Tuning a minibinder against a Listeria MqsA family antitoxin

The surface this binder covers is mostly helical, with a run of greasy side chains, a loop offering bare backbone for hydrogen bonds, and scattered charges around the edges. It belongs to a Listeria antitoxin of the MqsA family, from a type II toxin-antitoxin system. The structures here are computed rather than measured, and every verdict on binding is a prediction drawn from a model of the interface.

Target sequence: MKIHQNDLFRLMDVEVEEREEVLQKNNRNSNVKHAQAYQADDVKRLRAKLQMSQKVFAKLMGSSIRTIEYWEAGAKKTSGAANRLMQVFDLDPELPEALGLIEKNE

Starting binder: SSDDADQLFGTAILILLAGWRRGGGKISPEVIEEADQIYERAVAIARASDDDDDDDDDDENIRIGKNNYRQIKSAVLS

Computed backbone of the complex, before any changes:
Amino acid sequence: MKIHQNDLFRLMDVEVEEREEVLQKNNRNSNVKHAQAYQADDVKRLRAKLQMSQKVFAKLMGSSIRTIEYWEAGAKKTSGAANRLMQVFDLDPELPEALGLIEKNE
Amino acid sequence: SSDDADQLFGTAILILLAGWRRGGGKISPEVIEEADQIYERAVAIARASDDDDDDDDDDENIRIGKNNYRQIKSAVLS
Repeated sequence: MKIHQNDLFRLMDVEVEEREEVLQKNNRNSNVKHAQAYQADDVKRLRAKLQMSQKVFAKLMGSSIRTIEYWEAGAKKTSGAANRLMQVFDLDPELPEALGLIEKNE
Repeated sequence: SSDDADQLFGTAILILLAGWRRGGGKISPEVIEEADQIYERAVAIARASDDDDDDDDDDENIRIGKNNYRQIKSAVLS
């Protein structure tokens, strides 16, 4: 249900705002929750959820199609930056289009 | 370590996206500056952690993080 995913995204948004003082102290990373690690099956599931080809998903993730292939085969682990980005898109699947990063044909 | 840089790239990206959503599809200059500071710290850590380890996976993760940040920053500014 989308409400539960949006609630989590709002929680991250509130945490960012409440930590403005911490950012001024140059120690921001200690107050942000770590993103989950996306395993091969998680990456495949997310891409299917977004209804994207590997080529389109690679563009979305700022990666090569070969990188997506390696992630989905379990041959290479995802980075923390990639995990964060996937977490956000998993919680808000309409965000890629809303940001203008892709246009989807449904 | 390169792991710390990787987490900071993710944090900088999150700040951009959360700020963009809070602003209703707009992002304030203060949020951009905040994210840029964290991004610069990530880059500095990545350079300092390049201590002859020769781990290609770490180099790839740094490149992905930089590319992700650049792409997202461009999107929230457009």

The binder is a 78-residue miniprotein with three helices, and the first and third make most of its starting contacts. Each candidate mutates the baseline, meaning the best design so far, and is compared with it.

What does D6S do? In the binder's first helix, Asp6 rests against target Ser79 and Gly80 and hydrogen bonds to the Gly80 backbone.

Result: The calculation has no real preference, and the baseline stays. Serine keeps the Gly80 bond and adds bonds to the backbone of target Ala81, so the negative charge seems dispensable.

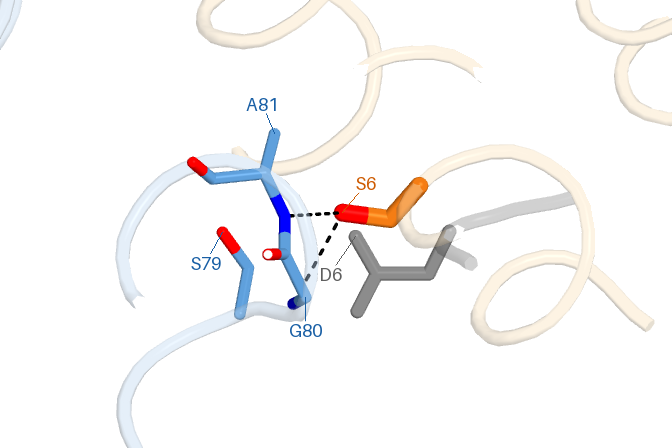
D6S beside target Ser79, Gly80 and Ala81, with the old side chain in gray, the new one in orange and target residues in blue. In every panel, a dashed line is a polar contact in that particular model; the discussion ignores those that don't recur across predictions.

How do R22L, R41Q, Q71Y and A75W fare together? Binder Arg22 grazes target Asp13, while Arg41 has no lasting contact. In the third helix, Gln71 bonds to the backbone of target Lys59 and leans on Leu101, and Ala75 meets target Leu99 and Leu101.

Result: The calculation strongly disfavors the set, and no reliable pose emerges. Two new aromatic rings may crowd the area around target Leu101, but no mutation can be singled out.

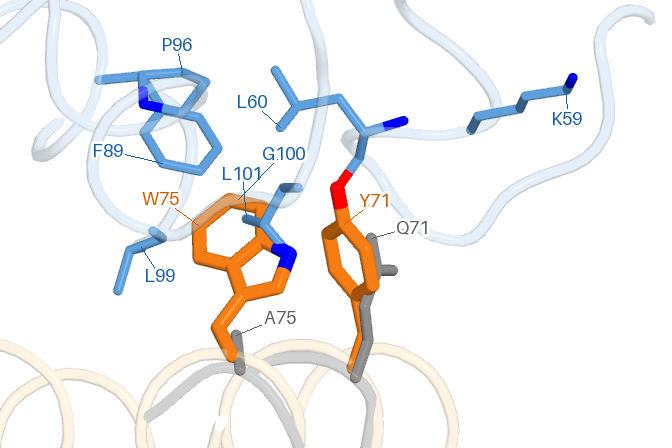
Q71Y and A75W overlaid on the baseline pose, near target Lys59, Leu60, Leu99 and Leu101.

What about L8V, E60K, I64E and A75M? Binder Leu8 touches target Asn29, Glu60 hydrogen bonds to target Thr67, Ile64 skims target Ser63 and its surroundings, and Ala75 sits against the same leucines as before.

Result: This candidate is heavily disfavored, again without a dependable pose. Reversing the charge at position 60, near target Lys76, and enlarging Ala75 are both plausible causes, though neither is tested alone.

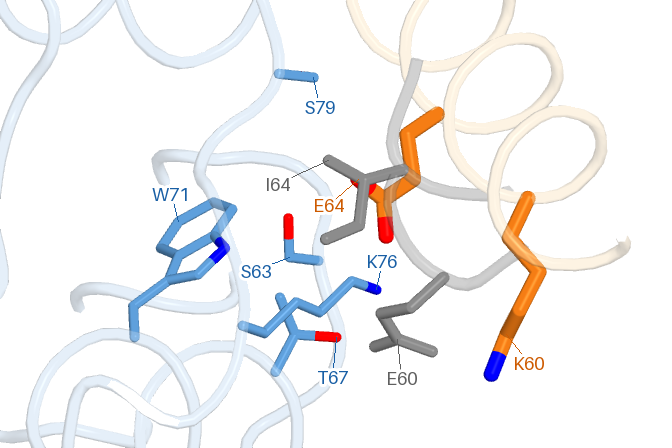
I64E and E60K with target Ser63, Thr67, Trp71, Lys76 and Ser79.

What happens with W20N? Trp20, in the binder's first helix, lies across target Leu95, Ala98 and Leu99.

Result: The calculation disfavors it. Asparagine only brushes Leu99, and a new salt bridge elsewhere, from binder Glu60 to target Lys76, does not compensate. A small polar group probably leaves exposed the hydrophobic patch that the broad ring covers.

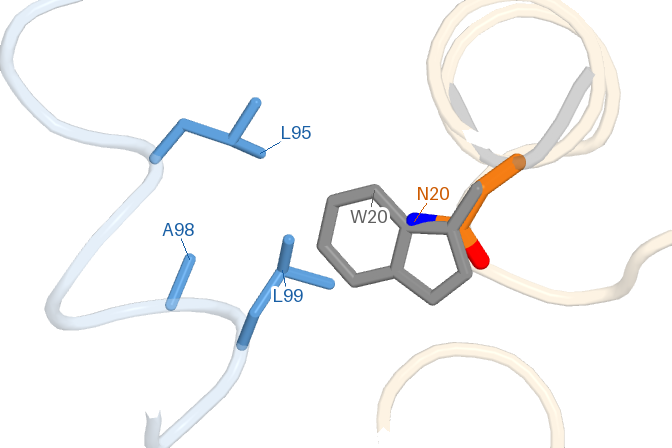
W20N facing target Leu95, Ala98 and Leu99.

How does the combination of D6E, Q7G, R21I and N61T compare? Binder Asp6 holds the target's Gly80 loop, Gln7 touches target His34, Arg21 forms a salt bridge with target Asp92, and Asn61 rests on target Ser79.

Result: It is strongly disfavored. Glu6 bonds only through its backbone, to target Ala81, Gly7 loses its contact, and Thr61 stays on Ser79. Ile21 trades the salt bridge for target Ile3, Gln5 and Leu8, while binder Trp20 slips off target Leu95. The lost charge pair and glycine's poor fit to helices could both contribute.

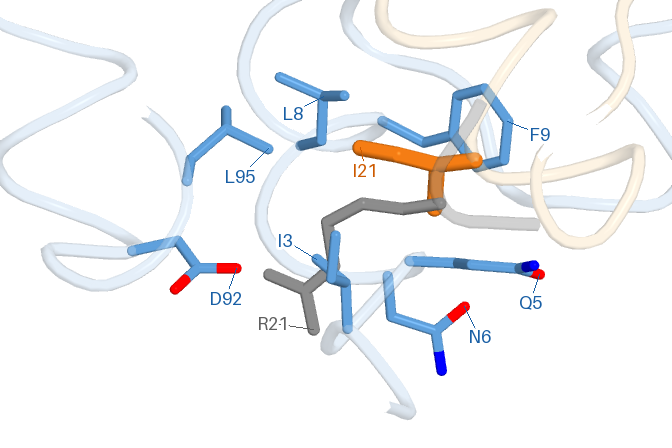
R21I among target Ile3, Gln5, Leu8, Asp92 and Leu95.

What does I38T change? Ile38, in the binder's second helix, leans against target Arg28.

Result: The prediction is about level, so isoleucine stays. Threonine hydrogen bonds to target Asn29 instead, suggesting that this spot accepts either a greasy or a polar contact.

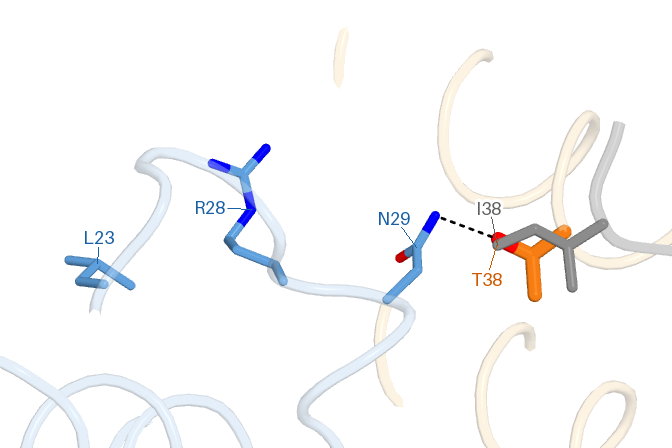
I38T near target Leu23, Arg28 and Asn29.

Does the shape change in L17I matter? Binder Leu17, in the first helix, nestles against target Val88, Leu95 and Leu99.

Result: The calculation favors isoleucine, and it joins the baseline. Ile17 keeps Val88 and Leu95 but gives up Leu99, and binder Ala75 loses target Leu101. The contacts do not explain the gain, although a side chain that branches closer to the backbone may fit more comfortably.

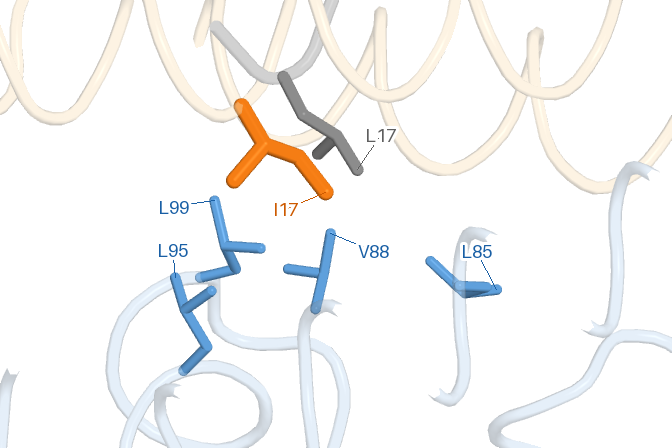
L17I with target Leu85, Val88, Leu95 and Leu99.

What comes of Q71I? In the current baseline, binder Gln71 lies against target Leu101.

Result: The calculation is indifferent, and glutamine is kept. Isoleucine holds the same contact, while binder Asn67 settles on target Gly62 and Ala75 regains Leu101. Either side chain apparently supplies enough nonpolar surface.

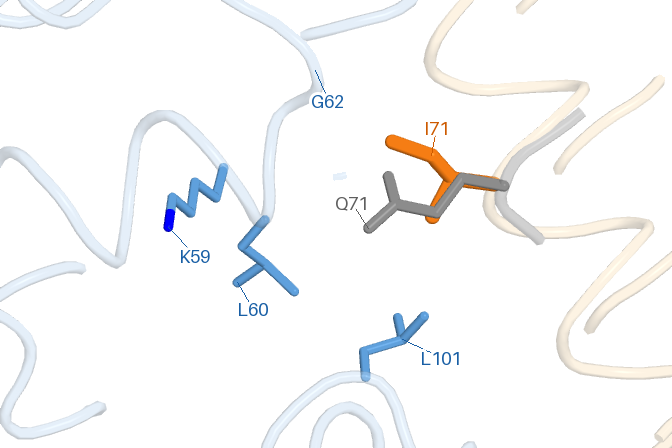
Q71I beside target Lys59, Leu60, Gly62 and Leu101.

How does R21L fare? The arginine being replaced pairs with target Asp92.

Result: This mutation is disfavored by the calculation. Leucine reaches target Leu8 but cannot make the salt bridge. Since nothing else is mutated, this is good evidence that the charge pair is worth more than the greasy contact.

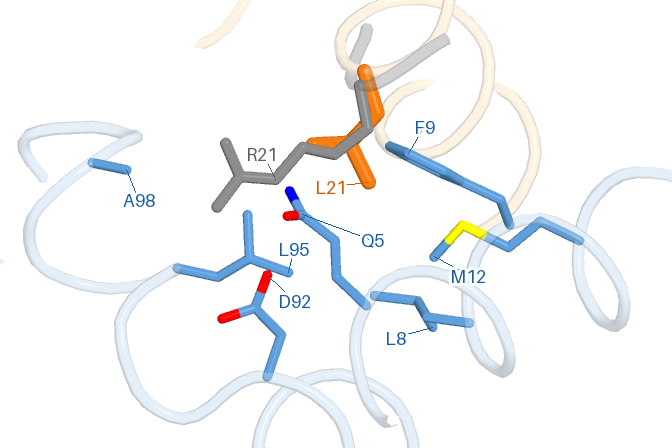
R21L among target Leu8, Phe9, Met12, Asp92 and Leu95.

What about shortening an amide with Q7N? Binder Gln7 rests on target His34.

Result: There is little to choose between them, and the baseline stands. Asparagine still reaches His34, so the extra length seems unnecessary. Elsewhere, binder Asn68 picks up a bond to the backbone of target Met61.

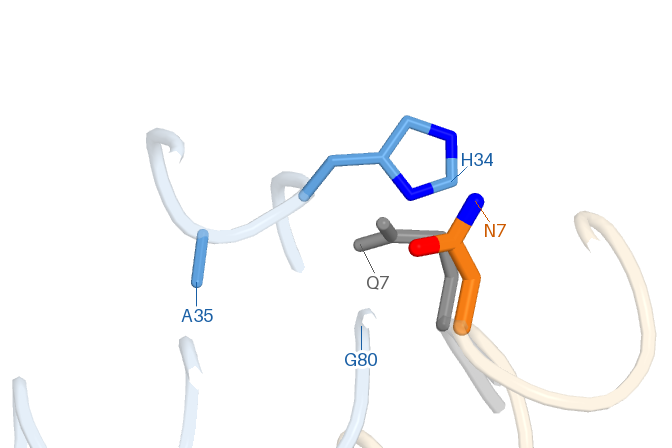
Q7N near target His34, Ala35 and Gly80.

What follows from Q7L, W20V, G65I and Q71W? Binder Gln7 meets target His34, Trp20 covers the patch around target Leu95, Gly65 lies just within reach of target Ala81, and Gln71 touches target Leu101.

Result: The calculation strongly disfavors this group and cannot place the binder with confidence. Shrinking Trp20 echoes the W20N loss, but added bulk at positions 65 and 71 could matter as well.

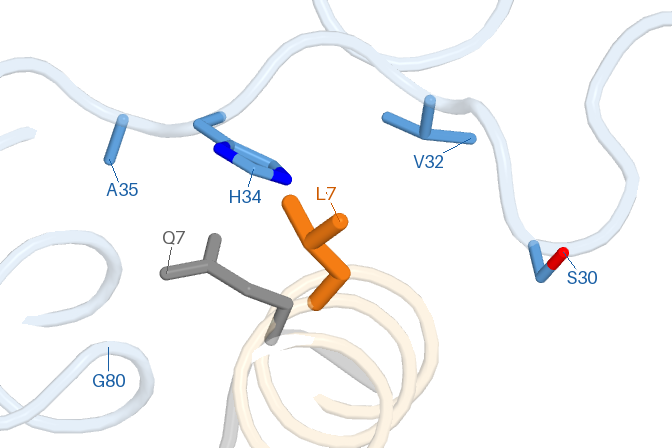
Q7L overlaid on the baseline pose, near target Val32, His34, Ala35 and Gly80.

What does I64D do? Ile64, in the binder's third helix, now sits against target Ser63.

Result: Aspartate is favored and is carried forward. It makes only glancing contact with target Ser79, while binder Ile13 gains target Leu85 and Ala75 loses target Leu99. A short polar group may suit these serine-lined surroundings better, but the direct contacts offer little explanation. The earlier I64E came with other mutations, so it says little about acids here.

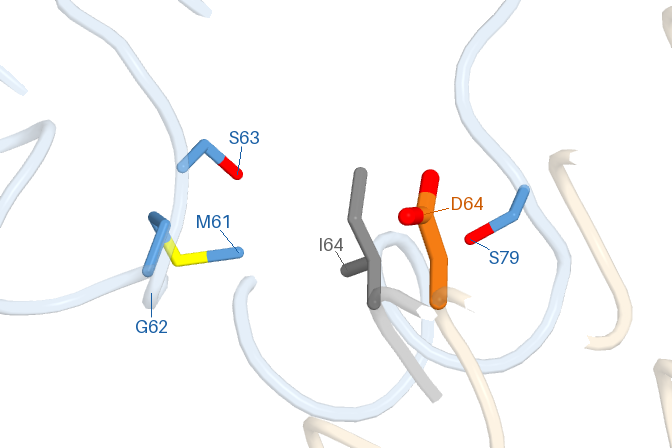
I64D with target Met61, Gly62, Ser63 and Ser79.

How does Q7N behave on this baseline? Binder Gln7 still touches target His34.

Result: Once more the calculation sees no meaningful difference, and glutamine remains. Asparagine preserves the contact, so the two amides look interchangeable.

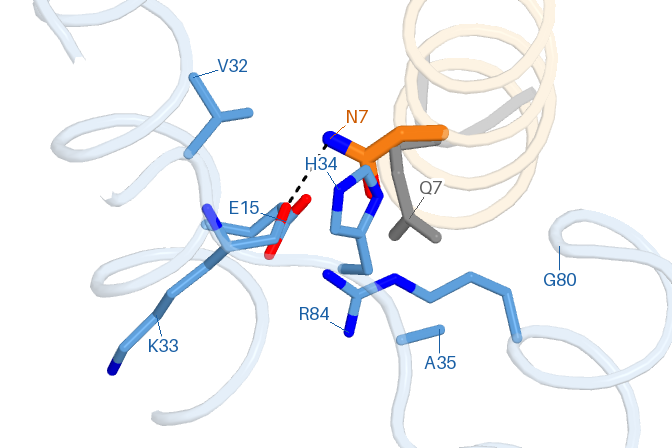
Q7N among target Glu15, Val32, His34, Gly80 and Arg84.

What happens when D6S, Q7N, F9L and N68Q come together? Binder Asp6 holds target Ser79 and Gly80, Gln7 meets target His34, Phe9 grazes target Ala81, and Asn68, in the third helix, touches target Ala81 and Leu85.

Result: The calculation favors the combination, which becomes the baseline. Ser6 bonds to the Gly80 and Ala81 backbone, while Asn7 and Leu9 only brush Gly80 and Ala81, respectively. Gln68 bonds to the backbone of target Met61 and lies against Met61 and Leu85. Nearby, binder Asp57, Glu60 and Asp64 gain polar links to target Lys76, Thr67 and Ser63, in that order. D6S and Q7N were each neutral on earlier baselines, which hints at a role for the other mutations, but none is isolated as the cause.

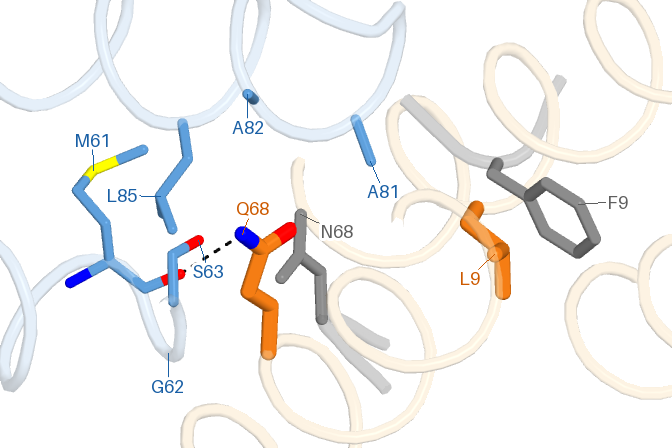
N68Q and F9L with target Met61, Gly62, Ser63, Ala81 and Leu85.

What does adding a methyl group with G10A do? Gly10, in the binder's first helix, makes faint contact with target Ala81 and Arg84.

Result: It is disfavored. Alanine presses against Arg84, and binder Ser6 loses its main-chain bond to Ala81. Alanine usually suits helices better than glycine, but here it may nudge the helix away from the target loop.

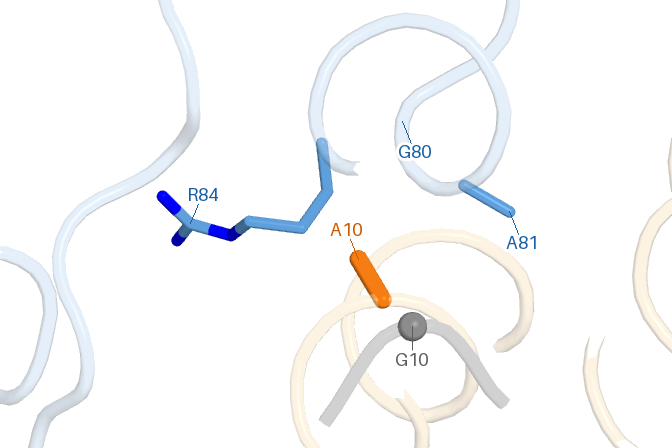
G10A beside target Gly80, Ala81 and Arg84.

And I72E? Binder Ile72, in the third helix, rests on target Leu85.

Result: The calculation disfavors glutamate by a wide margin. It still touches Leu85, which probably puts a charge in greasy surroundings with no partner to offset the loss of water. The links from binder Asp57 to target Lys76 and from Glu60 to target Thr67 also disappear.

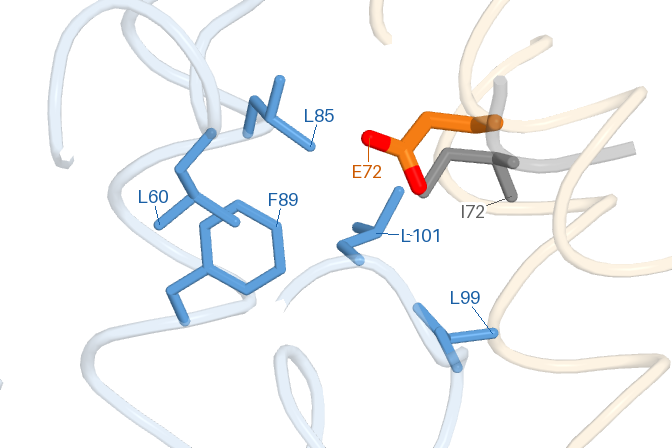
I72E among target Leu60, Leu85, Phe89, Leu99 and Leu101.

How do S6A, R21I, R22Q and N61H fare? Binder Ser6 bonds to the target's Gly80 loop, and Asn61 touches target Ser79. Arg21 pairs with target Asp92 while lying along Leu8 and Leu95, and Arg22 pairs with target Asp13 while resting on Phe9.

Result: The set is disfavored by the calculation. Ala6 keeps only the main-chain bond, and His61 adds a bond to the backbone of target Lys77. Ile21 and Gln22 retain some packing but lose both salt bridges. That fits the R21L outcome, though the blame cannot be divided.

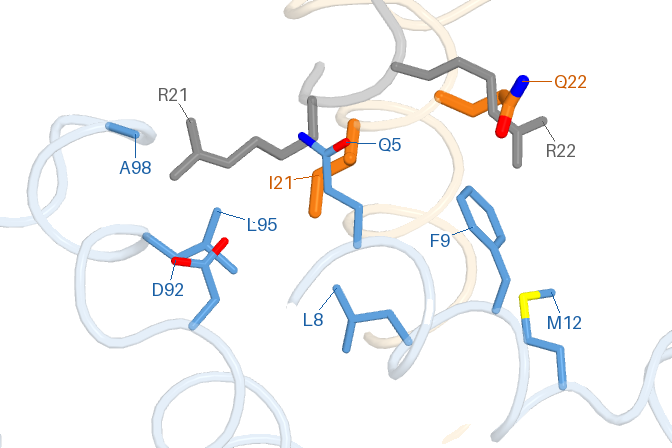
R21I and R22Q with target Gln5, Leu8, Phe9, Asp92 and Leu95.

The best design overall carries D6S, Q7N, F9L, L17I, I64D and N68Q. The calculation strongly favors it over the start and models its interface with confidence.

Final binder: SSDDASNLLGTAILILIAGWRRGGGKISPEVIEEADQIYERAVAIARASDDDDDDDDDDENIRDGKNQYRQIKSAVLS

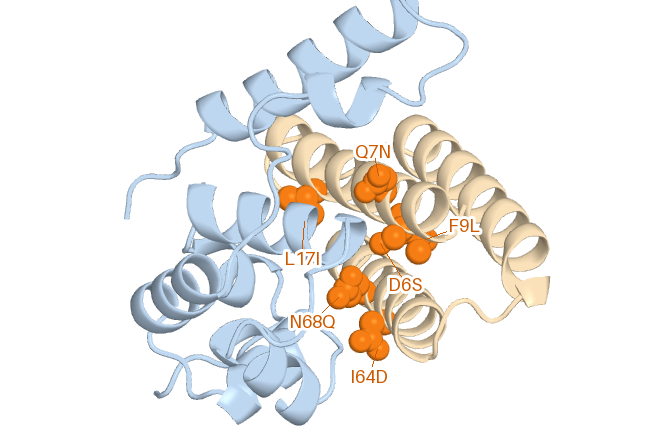
The final complex, with the target in pale blue, the binder in pale orange and side chains that differ from the start as orange spheres.

The predictions favor a hydrophobic center on this target. Binder Ile17 and the broad Trp20 cover target Val88, Leu95, Ala98 and Leu99, and Ile72 supplies nonpolar contact with target Leu85. In the final model, binder Leu14, Ile15 and Ala18 also gather around target Met12, although they were never varied.

Around that center, the predictions favor matched polar groups. Binder Arg21 pairing with target Asp92 has the clearest support, followed by aspartate at position 64, near target Ser63. The best design also pairs Arg22 with target Asp13, sets Asp57 and Glu60 against target Lys76, and uses Ser6 and Gln68 to bond to target backbone. Positions 7, 38 and 71 tolerate the modest swaps tried singly.

The predictions argue against a small polar residue at position 20, a hydrophobic replacement for Arg21, an acid at position 72, and even a methyl group at Gly10. Bulky residues at positions 71 and 75 also deserve caution, though they appear only alongside other mutations.